Improving a minibinder against a luciferase-like protein

The target is a luciferase-like domain-containing protein from Actinomycetota, possibly a single domain of it: MLSYYLMKIDVLLSGDLEEVAGLSQDLSGAGVDGLFTYEGKSDVFFPLVRAGELTDCKLYTNVAIAIPRSPMHLAYQSWDLQRLSKGKFALGIGSQIRPHIENRYGSVWDSPLGQMRETIEATKAIFNSWHSRSKLDFVGKWTRHTLSSPMLTPDPLPCEPPPIWLAALGPKMTALAGEVADGLLVHPFTSQSHLEIHTIPNLSSGFAKRNGSAENFVVTVGAIVGVHDGSEESKLKSEMTVRSLLGFYGSTPAYKPVLETHGWSDLQPILRQLTKEGKWDQLGSVFDSNQVSTLSVVGTPSEVGAELTRRFSGIADRLALSIPQGIQSNDLSLLIDSIDR

The starting binder has 92 residues: RDVDVEAEVVFQGPGLIIVLYSDGSNVPVAYSNNPFGDDDDDDDDDDFLDLFNSPAYIRTIKELLEAFGVDVSDLPDDSEDLLFELDDAIRR

Modelled complex:
């Protein structure tokens, strides 16, 4: 809040592994500060290896699904990416939902708050052991790391260990990020008011429980953006695409608290009923123009950059842009140039 | 939706696509959830799977397949099978 740090702008690195080298160079050339991945058709880490070799961008997973992964595997992957990127990697993690953990990853869903806490604490214990060359001795409820050997221990980094950023939707997971993580990843379905009234206070309650300083803590906020060229066709396309994304997220029970912050909680059951009826094309029309402008930013590249600055400067250290209709490199450059950084 | 309506994917991201039909309508189609999860929503996670398997969802995916030129008359009413067909159609 007291920070006047220039806000950093990140975009999704998406594509087949063969294509991401060129994509990362194009995005870096447009002036983005960071590139992030998610678990889709490709591995979440491998595209960042390609980008780290070819660009100087900040690199992060947004997110790696943590519960099915050993903290030791997370640690090796993160250490290598931190070395490759010369200190510009962050491990972003999320819990996913039970059906994915059990039926896609074949893993155990027990206590997501506890499992995410232990993943962070175990991974940090491994990092500390490697960085300081001290004995590894971590014993938790789900994982145990007490065996080490010089032949299995990577060389110390010439920089700090990778930070661990926690993705959180609810107040308890948000507070957990403040208590044990090095950053918070906020989902793009949010608003300035929800951040100020709920997200930041919940994060602060976690800071109060923290062992150590939060001075280097990073808040990365997702932002839903529609970009047009000023023509009526472009305006309509960008607004309709943003409205569709808002309609989908707003229909989902997990995101209802954002609507509640604005007194719009009645929208969620309306949107949900439309999805149950297969009326997906009607979701975006449920929002009025004030609601769209509260939950997203639509405009020309320079209008978008100015509004993102006004809305999120002093709250977010980084913006992870969600641009459902896409954006051309020249327009992305104009958007980034218009952000007060 | 008219039989001559064509479709174009205008967004493909985590857990959904957004389709623009030639009549100007814009439709989000969820095919997975968002990976953030919520510590308070254990029963809401199951609700997504119920939507994914619903007759309305099946109908939506079949309509999309037809808009991409796929003959759906012999395709099963199974959301996973239909989503693989849709993925193939989008890649073409």
């Amino acid at each position: 809040m007291l920070s006047y740090y220039l806000m950093k702008i990140d975009v999704l690195l998406s594509g087949d592994l063969e294509e991401v080298a060129g994509l990362s160079q194009d995005l870096s050339g447009a002036g983005v500060d960071g590139l992030f991945t998610y678990e889709g058709k490709s591995d979440v880490f491998f595209p960042l290896v390609r980008a780290g070799e070819l660009t100087d961008c900040k690199l992060y997973t947004n997110v790696a699904i943590a519960i099915p992964r050993s903290p030791m595997h997370l640690a090796y992957q993160s250490w290598d990416l931190q070395r490759l990127s010369k200190g510009k990697f962050a491990l972003g993690i999320g819990s996913q939902i039970r059906p994915h953990i059990e039926n896609r990853y074949g893993s155990v869903w027990d206590s997501p708050l506890g499992q995410m806490r232990e993943t962070i604490e175990a991974t940090k214990a491994i990092f500390n052991s490697w960085h300081s060359r001290s004995k590894l001795d971590f014993v938790g409820k789900w994982t145990r790391h007490t065996l080490s050997s010089p032949m299995l221990t990577p060389d110390p980094l010439p920089c700090e260990p990778p930070p661990i950023w926690l993705a959180a939707l609810g107040p308890k997971m948000t507070a957990l990020a403040g208590e044990v993580a090095d950053g918070l990843l906020v989902h793009p379905f949010t608003s300035q008011s929800h951040l100020e009234i709920h997200t930041i206070p919940n994060l602060s309650s976690g800071f109060a429980k923290r062992n150590g300083s939060a001075e280097n803590f990073v808040v990365t906020v997702g932002a839903i953006v529609g970009v047009h060229d000023g023509s009526e066709e472009s305006k309509l396309k960008s607004e309709m695409t943003v409205r569709s994304l808002l309609g989908f997220y707003g229909s989902t029970p997990a995101y209802k608290p954002v609507l509640e912050t604005h007194g719009w909680s009645d929208l969620q059951p309306i949107l949900r009923q439309l999805t149950k009826e297969g009326k997906w094309d009607q979701l975006g029309s449920v929002f009025d123009s004030n609601q769209v402008s509260t939950l997203s930013v639509v405009g020309t590249p320079s209008e978008v950059g100015a509004e993102l600055t006004r809305r999120f400067s002093g709250i977010a250290d980084r913006l992870a842009l969600s641009i459902p209709q896409g954006i051309q490199s020249n327009d992305l450059s104009l958007l980034i140039d218009s952000i007060d950084r | 939706r008219d039989v001559d309506v064509e479709a174009e994917v205008v967004f493909q991201g985590p857990g959904l696509i957004i389709v623009l039909y030639s009549d100007g309508s814009n439709v989000p189609v969820a095919y997975s959830n968002n990976p953030f999860g919520d510590d308070d929503d254990d029963d809401d996670d199951d609700d997504f799977l119920d939507l994914f398997n619903s007759p309305a969802y099946i109908r939506t995916i079949k309509e999309l397949l037809e808009a991409f030129g796929v003959d759906v008359s012999d395709l099963p009413d199974d959301s996973e099978d239909l989503l693989f067909e849709l993925d193939d159609a989008i890649r073409r």

The binder's three strands lie against a helical face of the target that includes Thr241, Leu245, Phe248 and Trp280. A long binder loop reaches a pocket lined by target Ala167, Leu169, Leu185, Val186 and His187, then leads into an acidic helix near target Pro253 and Arg272.

All structures and changes in binding described here are computed, and none has been checked by measurement. Each mutant is compared with the parent sequence, meaning the best design so far.

The first mutant pairs G24K with V27F and is predicted to be harmful. Both positions are on the binder's third strand, where Gly24 grazes target Met240 and Val27 rests against target Trp280 and Asp281. The larger side chains may not fit, but the mutant cannot be placed reliably on the target, so the cause is uncertain.

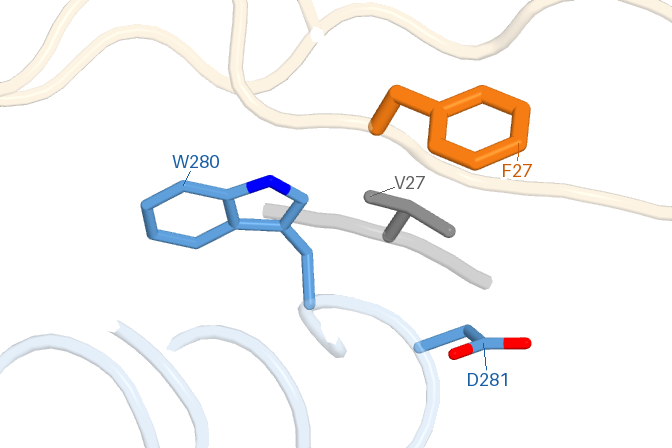
V27F is shown near target Trp280 and Asp281, with the old side chain gray, the new one orange and target residues blue. These views use one predicted model apiece and draw its polar contacts as dashes; a bond that most other predictions lack is treated as absent in the text.

D40Y is predicted to be harmless, leaving binding about the same. The binder's loop residue Asp40 has no lasting contact, and the tyrosine only brushes target Lys172. An aromatic ring probably offers little without a surface to lie against. The parent sequence stays.

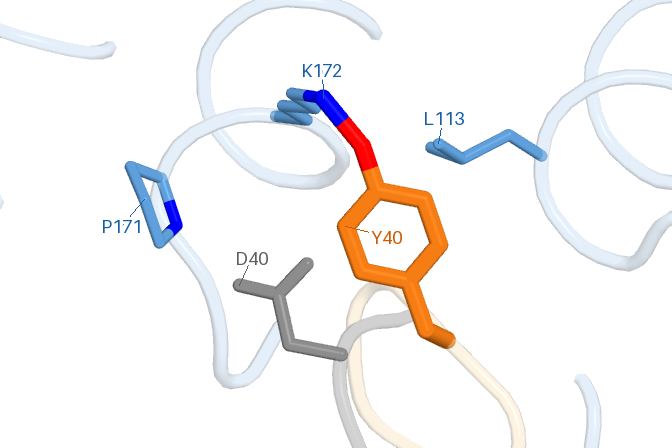
D40Y is shown with target Leu113, Pro171 and Lys172.

Together, Q12E and F36Y are predicted to be helpful. In the binder's long loop, Tyr36 keeps the pocket contacts of Phe36 and adds a hydrogen bond to target Asn62. On the first strand, Glu12 just reaches target Leu12, whereas Gln12 had no steady partner. A ring that fills the pocket while meeting a polar neighbor is a plausible explanation, though neither substitution is tested alone. Both enter the parent sequence.

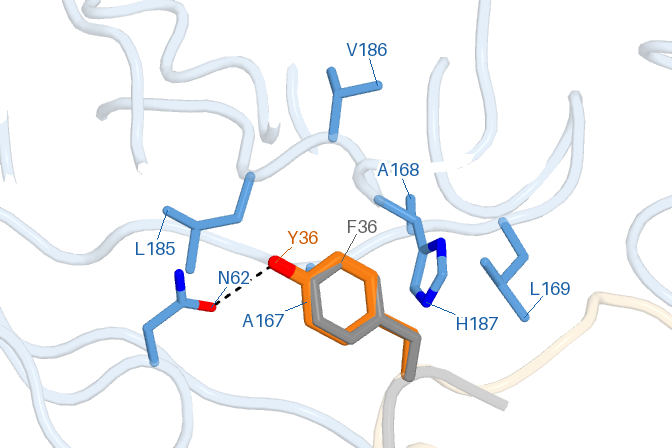
F36Y is shown among target residues including Asn62, Leu169, Leu185 and His187.

The combination of S25N and D44W is predicted to be harmful and is dropped. Binder Asn25, on the third strand, leans more fully on target Asp281 than serine did, and Trp44, in the first helix, meets target Pro253 where aspartate had no steady contact in the parent sequence. However, binder Arg1 loses its salt bridge to target Asp281, and binder Ile18 and Pro28 leave target Thr241 and Phe248, respectively. These losses may outweigh the local gains.

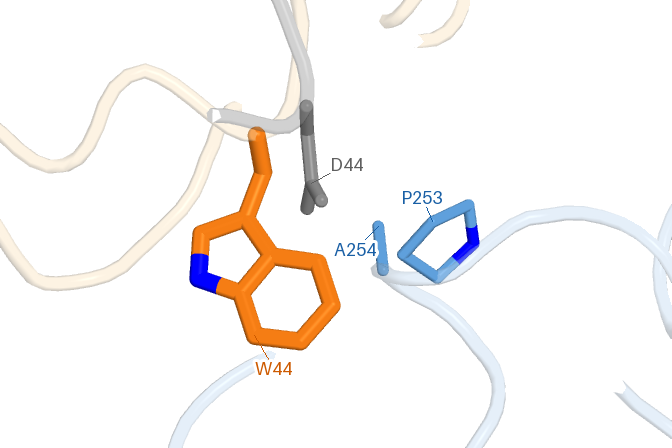
D44W is shown beside target Pro253 and Ala254.

A mutant carrying P28R, A30V and Y31F is predicted to be very harmful. Pro28, on the binder's third strand, nestles against target Ser244, Phe248 and Trp280, while arginine makes only glancing contacts. Binder Val30 still meets target Phe248, and loop position 31 trades a faint touch on target Tyr38 for one on Phe248. A long, charged side chain probably suits this aromatic patch poorly, although the blame cannot be separated. None is kept.

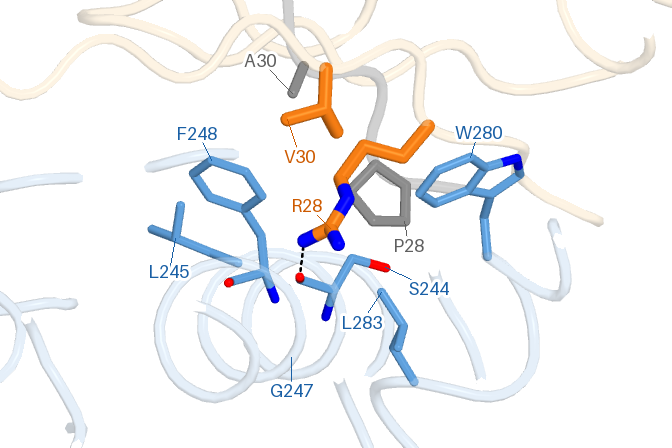
P28R and A30V are shown with target residues including Ser244, Phe248, Trp280 and Leu283.

On its own, V10S is predicted to be very harmful. Val10, on the binder's first strand, lightly touches target Thr241, Pro324 and Gln325. With serine the binder shifts, bringing this position near target Tyr38 and breaking contacts made by binder Arg1, Pro14 and Ile18. Valine's light contacts hardly explain so large an effect; it may help hold the sheet in shape, and it stays.

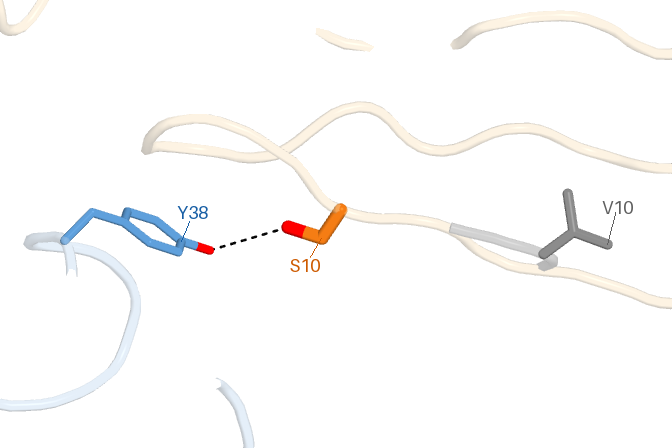
V10S is shown near target Tyr38, with the old binder laid onto the new pose.

The substitution N33S is predicted to be harmless but brings no gain, so it is not adopted. Like asparagine, serine at this binder loop position hydrogen bonds to target Gln96 and lies against Ile97. It gives up the bond to target His100, which suggests that this bond is dispensable.

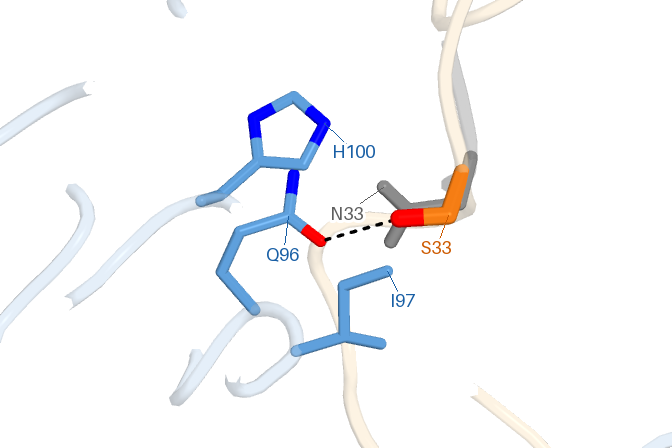
N33S is shown with target Gln96, Ile97 and His100.

Combining R1T, P35S and T60S is predicted to be very harmful. Binder Thr1 cannot form arginine's salt bridge to target Asp281. In the long loop, Ser35 retains the backbone hydrogen bond to target Gln96 but loses proline's contact with target Val63. In the second helix, Ser60 preserves threonine's hydrogen bond and packing with target Trp280. The first two substitutions are therefore the likelier causes, and all three are discarded.

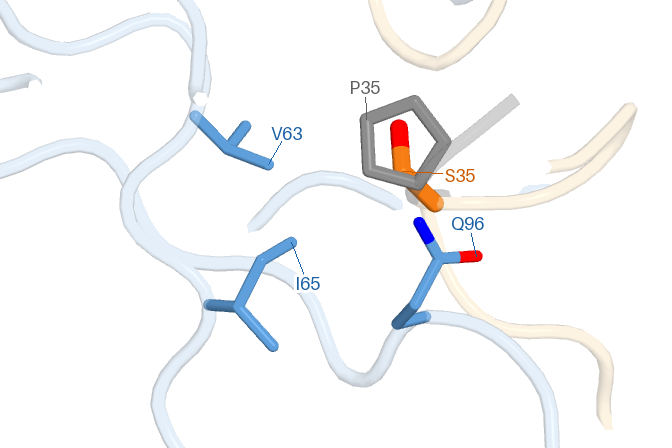
P35S is shown with target Val63, Ile65 and Gln96.

D47F is predicted to be helpful. Asp47, in the binder's first helix, makes a salt bridge and a backbone hydrogen bond with target Arg272. Phenylalanine gives these up and settles against target Ser251, Thr252, Pro253 and Arg272. Exposed salt bridges compete with water and often contribute little, so covering this surface with a ring is plausibly worth more. Phe47 joins the parent sequence.

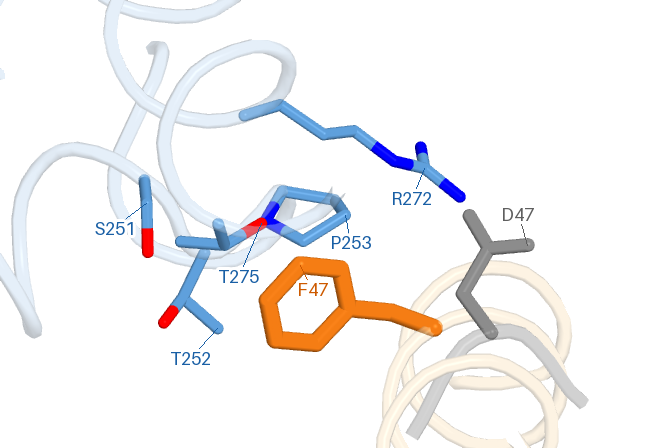
D47F is shown with target Ser251, Thr252, Pro253, Arg272 and Thr275.

The pair I18V and N26A is predicted to be helpful. On the binder's second strand, Val18 keeps isoleucine's contacts with target Thr241, Ser244 and Leu245. On the third, Ala26 stays against target Met240 but loses a backbone hydrogen bond to Ser244. Meanwhile, binder Glu8 gains a salt bridge to target Lys237, and binder Val10 gains packing on target Thr241 and a backbone hydrogen bond with Gln325. The smaller side chains may let the sheet seat more closely. Both are carried forward.

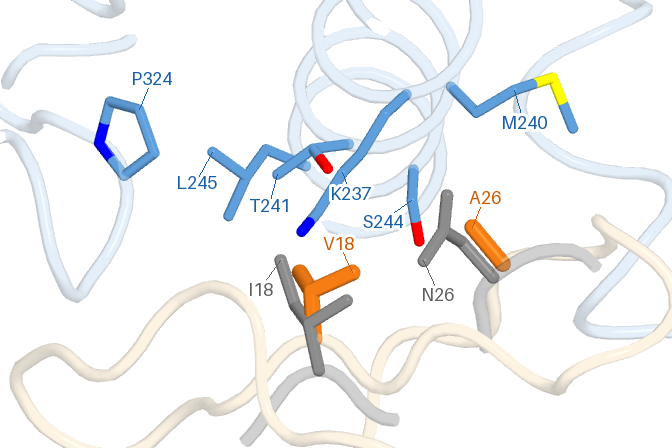
N26A and I18V are shown with target residues including Met240, Thr241, Ser244 and Leu245.

Made together, L20M, N33H and D45S are predicted to be helpful. Binder Met20, on the second strand, rests on target Lys237 as leucine did, and Ser45, in the first helix, retains contact with target Pro99. Binder His33 stays on target Ile97 and has a backbone hydrogen bond with Gln96, but no bond to His100. Nearby, binder Asp41 now engages target Ile97 and the Arg98 backbone, and binder Asn34 moves its hydrogen bond from target His187 to Tyr255. Removing a charge from the crowded acidic stretch may help it settle, but no single substitution can be credited. All three enter the parent sequence.

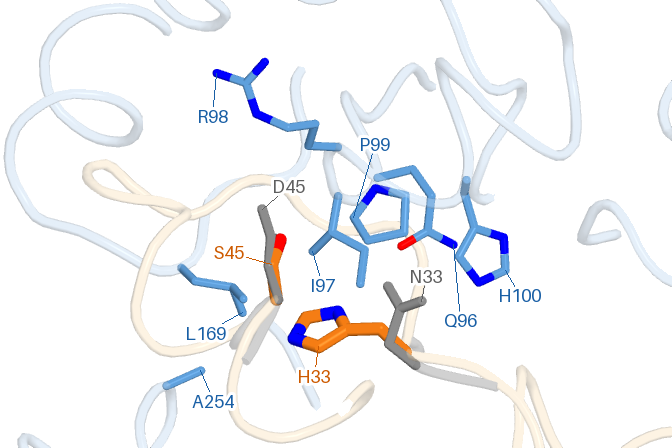
N33H and D45S are shown with target residues including Gln96, Ile97, Arg98, Pro99 and His100.

V10T with A30P is predicted to be harmless, with no real advantage. Binder Thr10 keeps valine's packing on target Thr241, hydrogen bonds to it and reaches Lys237, but loses the backbone bond to target Gln325. Binder Pro30 adds target Trp280 to alanine's contact with Phe248. Gains and losses appear to balance, and the parent sequence is unchanged.

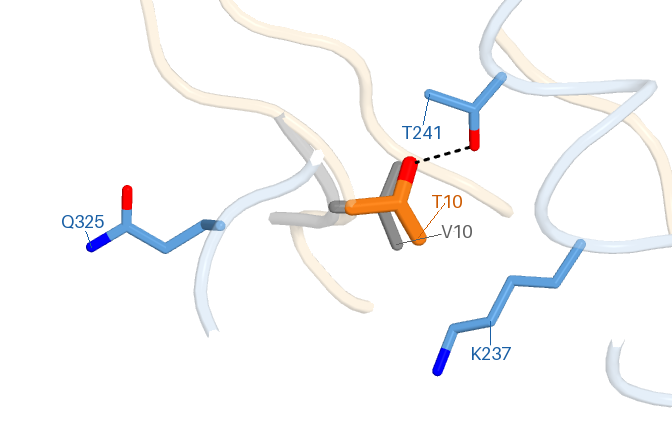
V10T is shown with target Lys237, Thr241 and Gln325.

The mutant with V10T, D38N and S54D is predicted to be harmless, about level with the parent sequence. Binder Thr10 makes the same exchange of contacts as before. In the binder's loops, Asn38 lies against target Leu169 as aspartate did, and Asp54 skims target Thr275 and Lys276 where serine had no steady partner. These modest differences seem to add little, and none is kept.

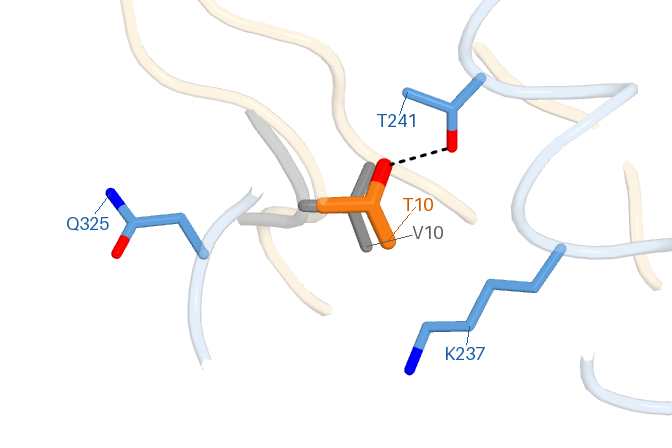
V10T in this mutant is shown beside target Lys237, Thr241 and Gln325.

As a group, F11Y, V27R and P35H are predicted to be harmful and are set aside. On the binder's first strand, Tyr11 keeps target Leu245 and Ser322 but loses Ile323. Binder Arg27 retains valine's partners, target Trp280 and Asp281. Binder His35 reaches further than proline, to target Tyr38 and Glu39, yet loses the backbone bond to target Ser95, and binder Asp41 lets go of target Ile97 and Arg98. Proline may be shaping the loop, though the other substitutions could share the blame.

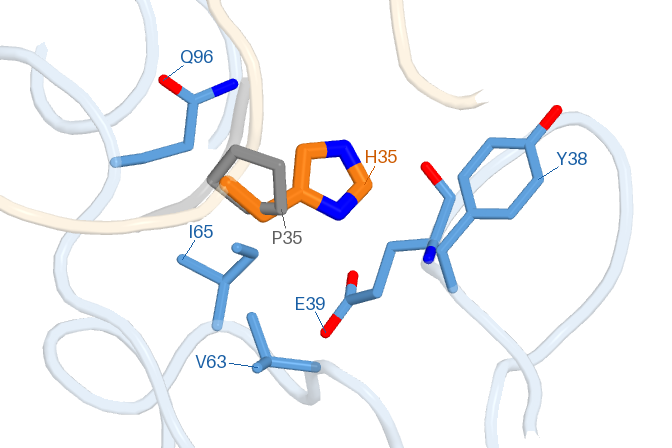
P35H is shown with target Tyr38, Glu39, Val63, Ile65 and Gln96.

N34S is predicted to be harmless, with little change either way. Binder Asn34 rests on target His187 and hydrogen bonds to Tyr255, whereas the shorter serine only grazes them and target Gln96. Those asparagine contacts apparently matter little, but with nothing gained, Asn34 remains.

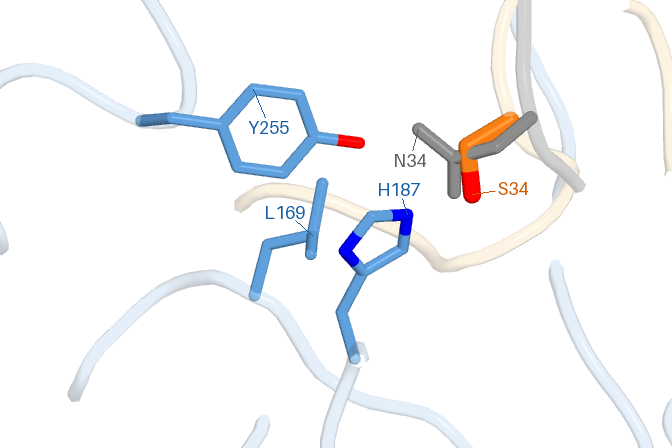
N34S is shown with target Leu169, His187 and Tyr255.

Pairing V10T with L49M is predicted to be very harmful. In the binder's first helix, Met49 touches target Pro99 just as leucine did. Binder Thr10, however, loses valine's hold on target Thr241 and Gln325, and binder Arg1, Pro14 and Val18 part from target Asp281, Tyr38 and Thr241, respectively. This pattern suggests a displaced sheet, and neither substitution is retained.

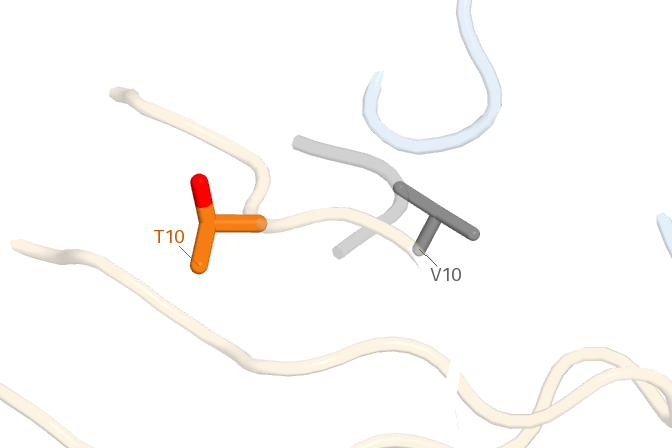
V10T is shown with the old binder laid onto the new pose and no target residue close enough to draw.

V10T alone is predicted to be very harmful and is rejected. Binder Thr10 again has no stable partner, and the same contacts of binder Arg1, Pro14 and Val18 disappear, so L49M is not needed for the damage. Threonine resembles valine in shape but replaces a methyl group with a hydroxyl. Taken with V10S, this suggests that polarity here makes the sheet's placement less dependable. The contacts do not explain why threonine stays seated alongside A30P, or alongside D38N and S54D.

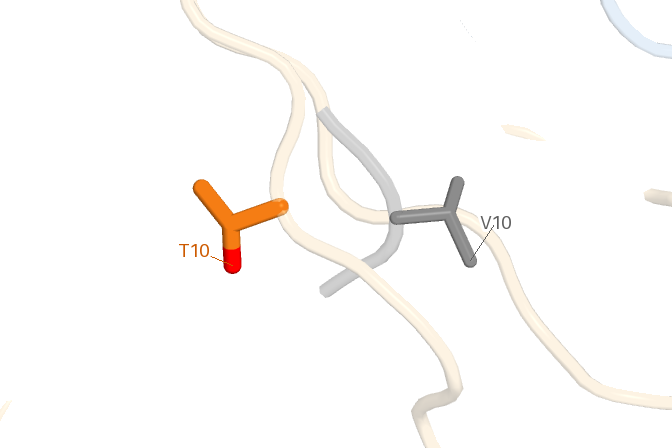
The single substitution V10T is shown with the old binder overlaid on the new pose and no target residue within drawing range.

The best design carries Q12E, I18V, L20M, N26A, N33H, F36Y, D45S and D47F. It is predicted to bind far better than the starting design, with a confidently modelled interface.

Its sequence is: RDVDVEAEVVFEGPGLIVVMYSDGSAVPVAYSHNPYGDDDDDDDSDFFLDLFNSPAYIRTIKELLEAFGVDVSDLPDDSEDLLFELDDAIRR

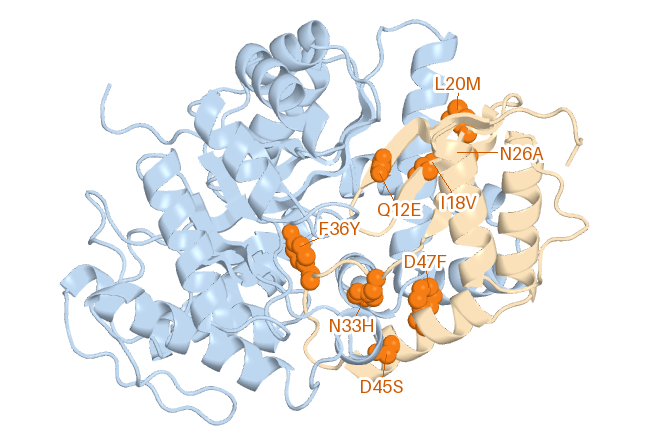
The final complex is shown with the target pale blue, the binder pale orange and side chains that differ from the start as orange spheres.

Against this target, the predictions favor a sheet with mostly compact, nonpolar side chains. Binder Val10, Phe11, Leu16 and Val18 cover the area around target Thr241 and Leu245, while binder Ala26, Val27, Pro28 and Ala30 meet the surface formed by target Met240, Phe248 and Trp280. At the edges, binder Arg1 and Glu8 pair with target Asp281 and Lys237.

In the binder's long loop, they favor proline at 35, with its backbone bonded to target Ser95 and Gln96, and an aromatic residue at 36, where tyrosine also reaches target Asn62. In the first helix, they prefer phenylalanine to aspartate at 47, against target Pro253 and Arg272. Binder positions 33, 34 and 40 appear more tolerant.

The predictions argue against a polar side chain at binder position 10 and, less certainly because the substitutions came in groups, against bulky residues at 27 or replacing Arg1, Pro28 or Pro35. Added local contacts are not expected to help when they come at the cost of unseating the sheet or the long loop.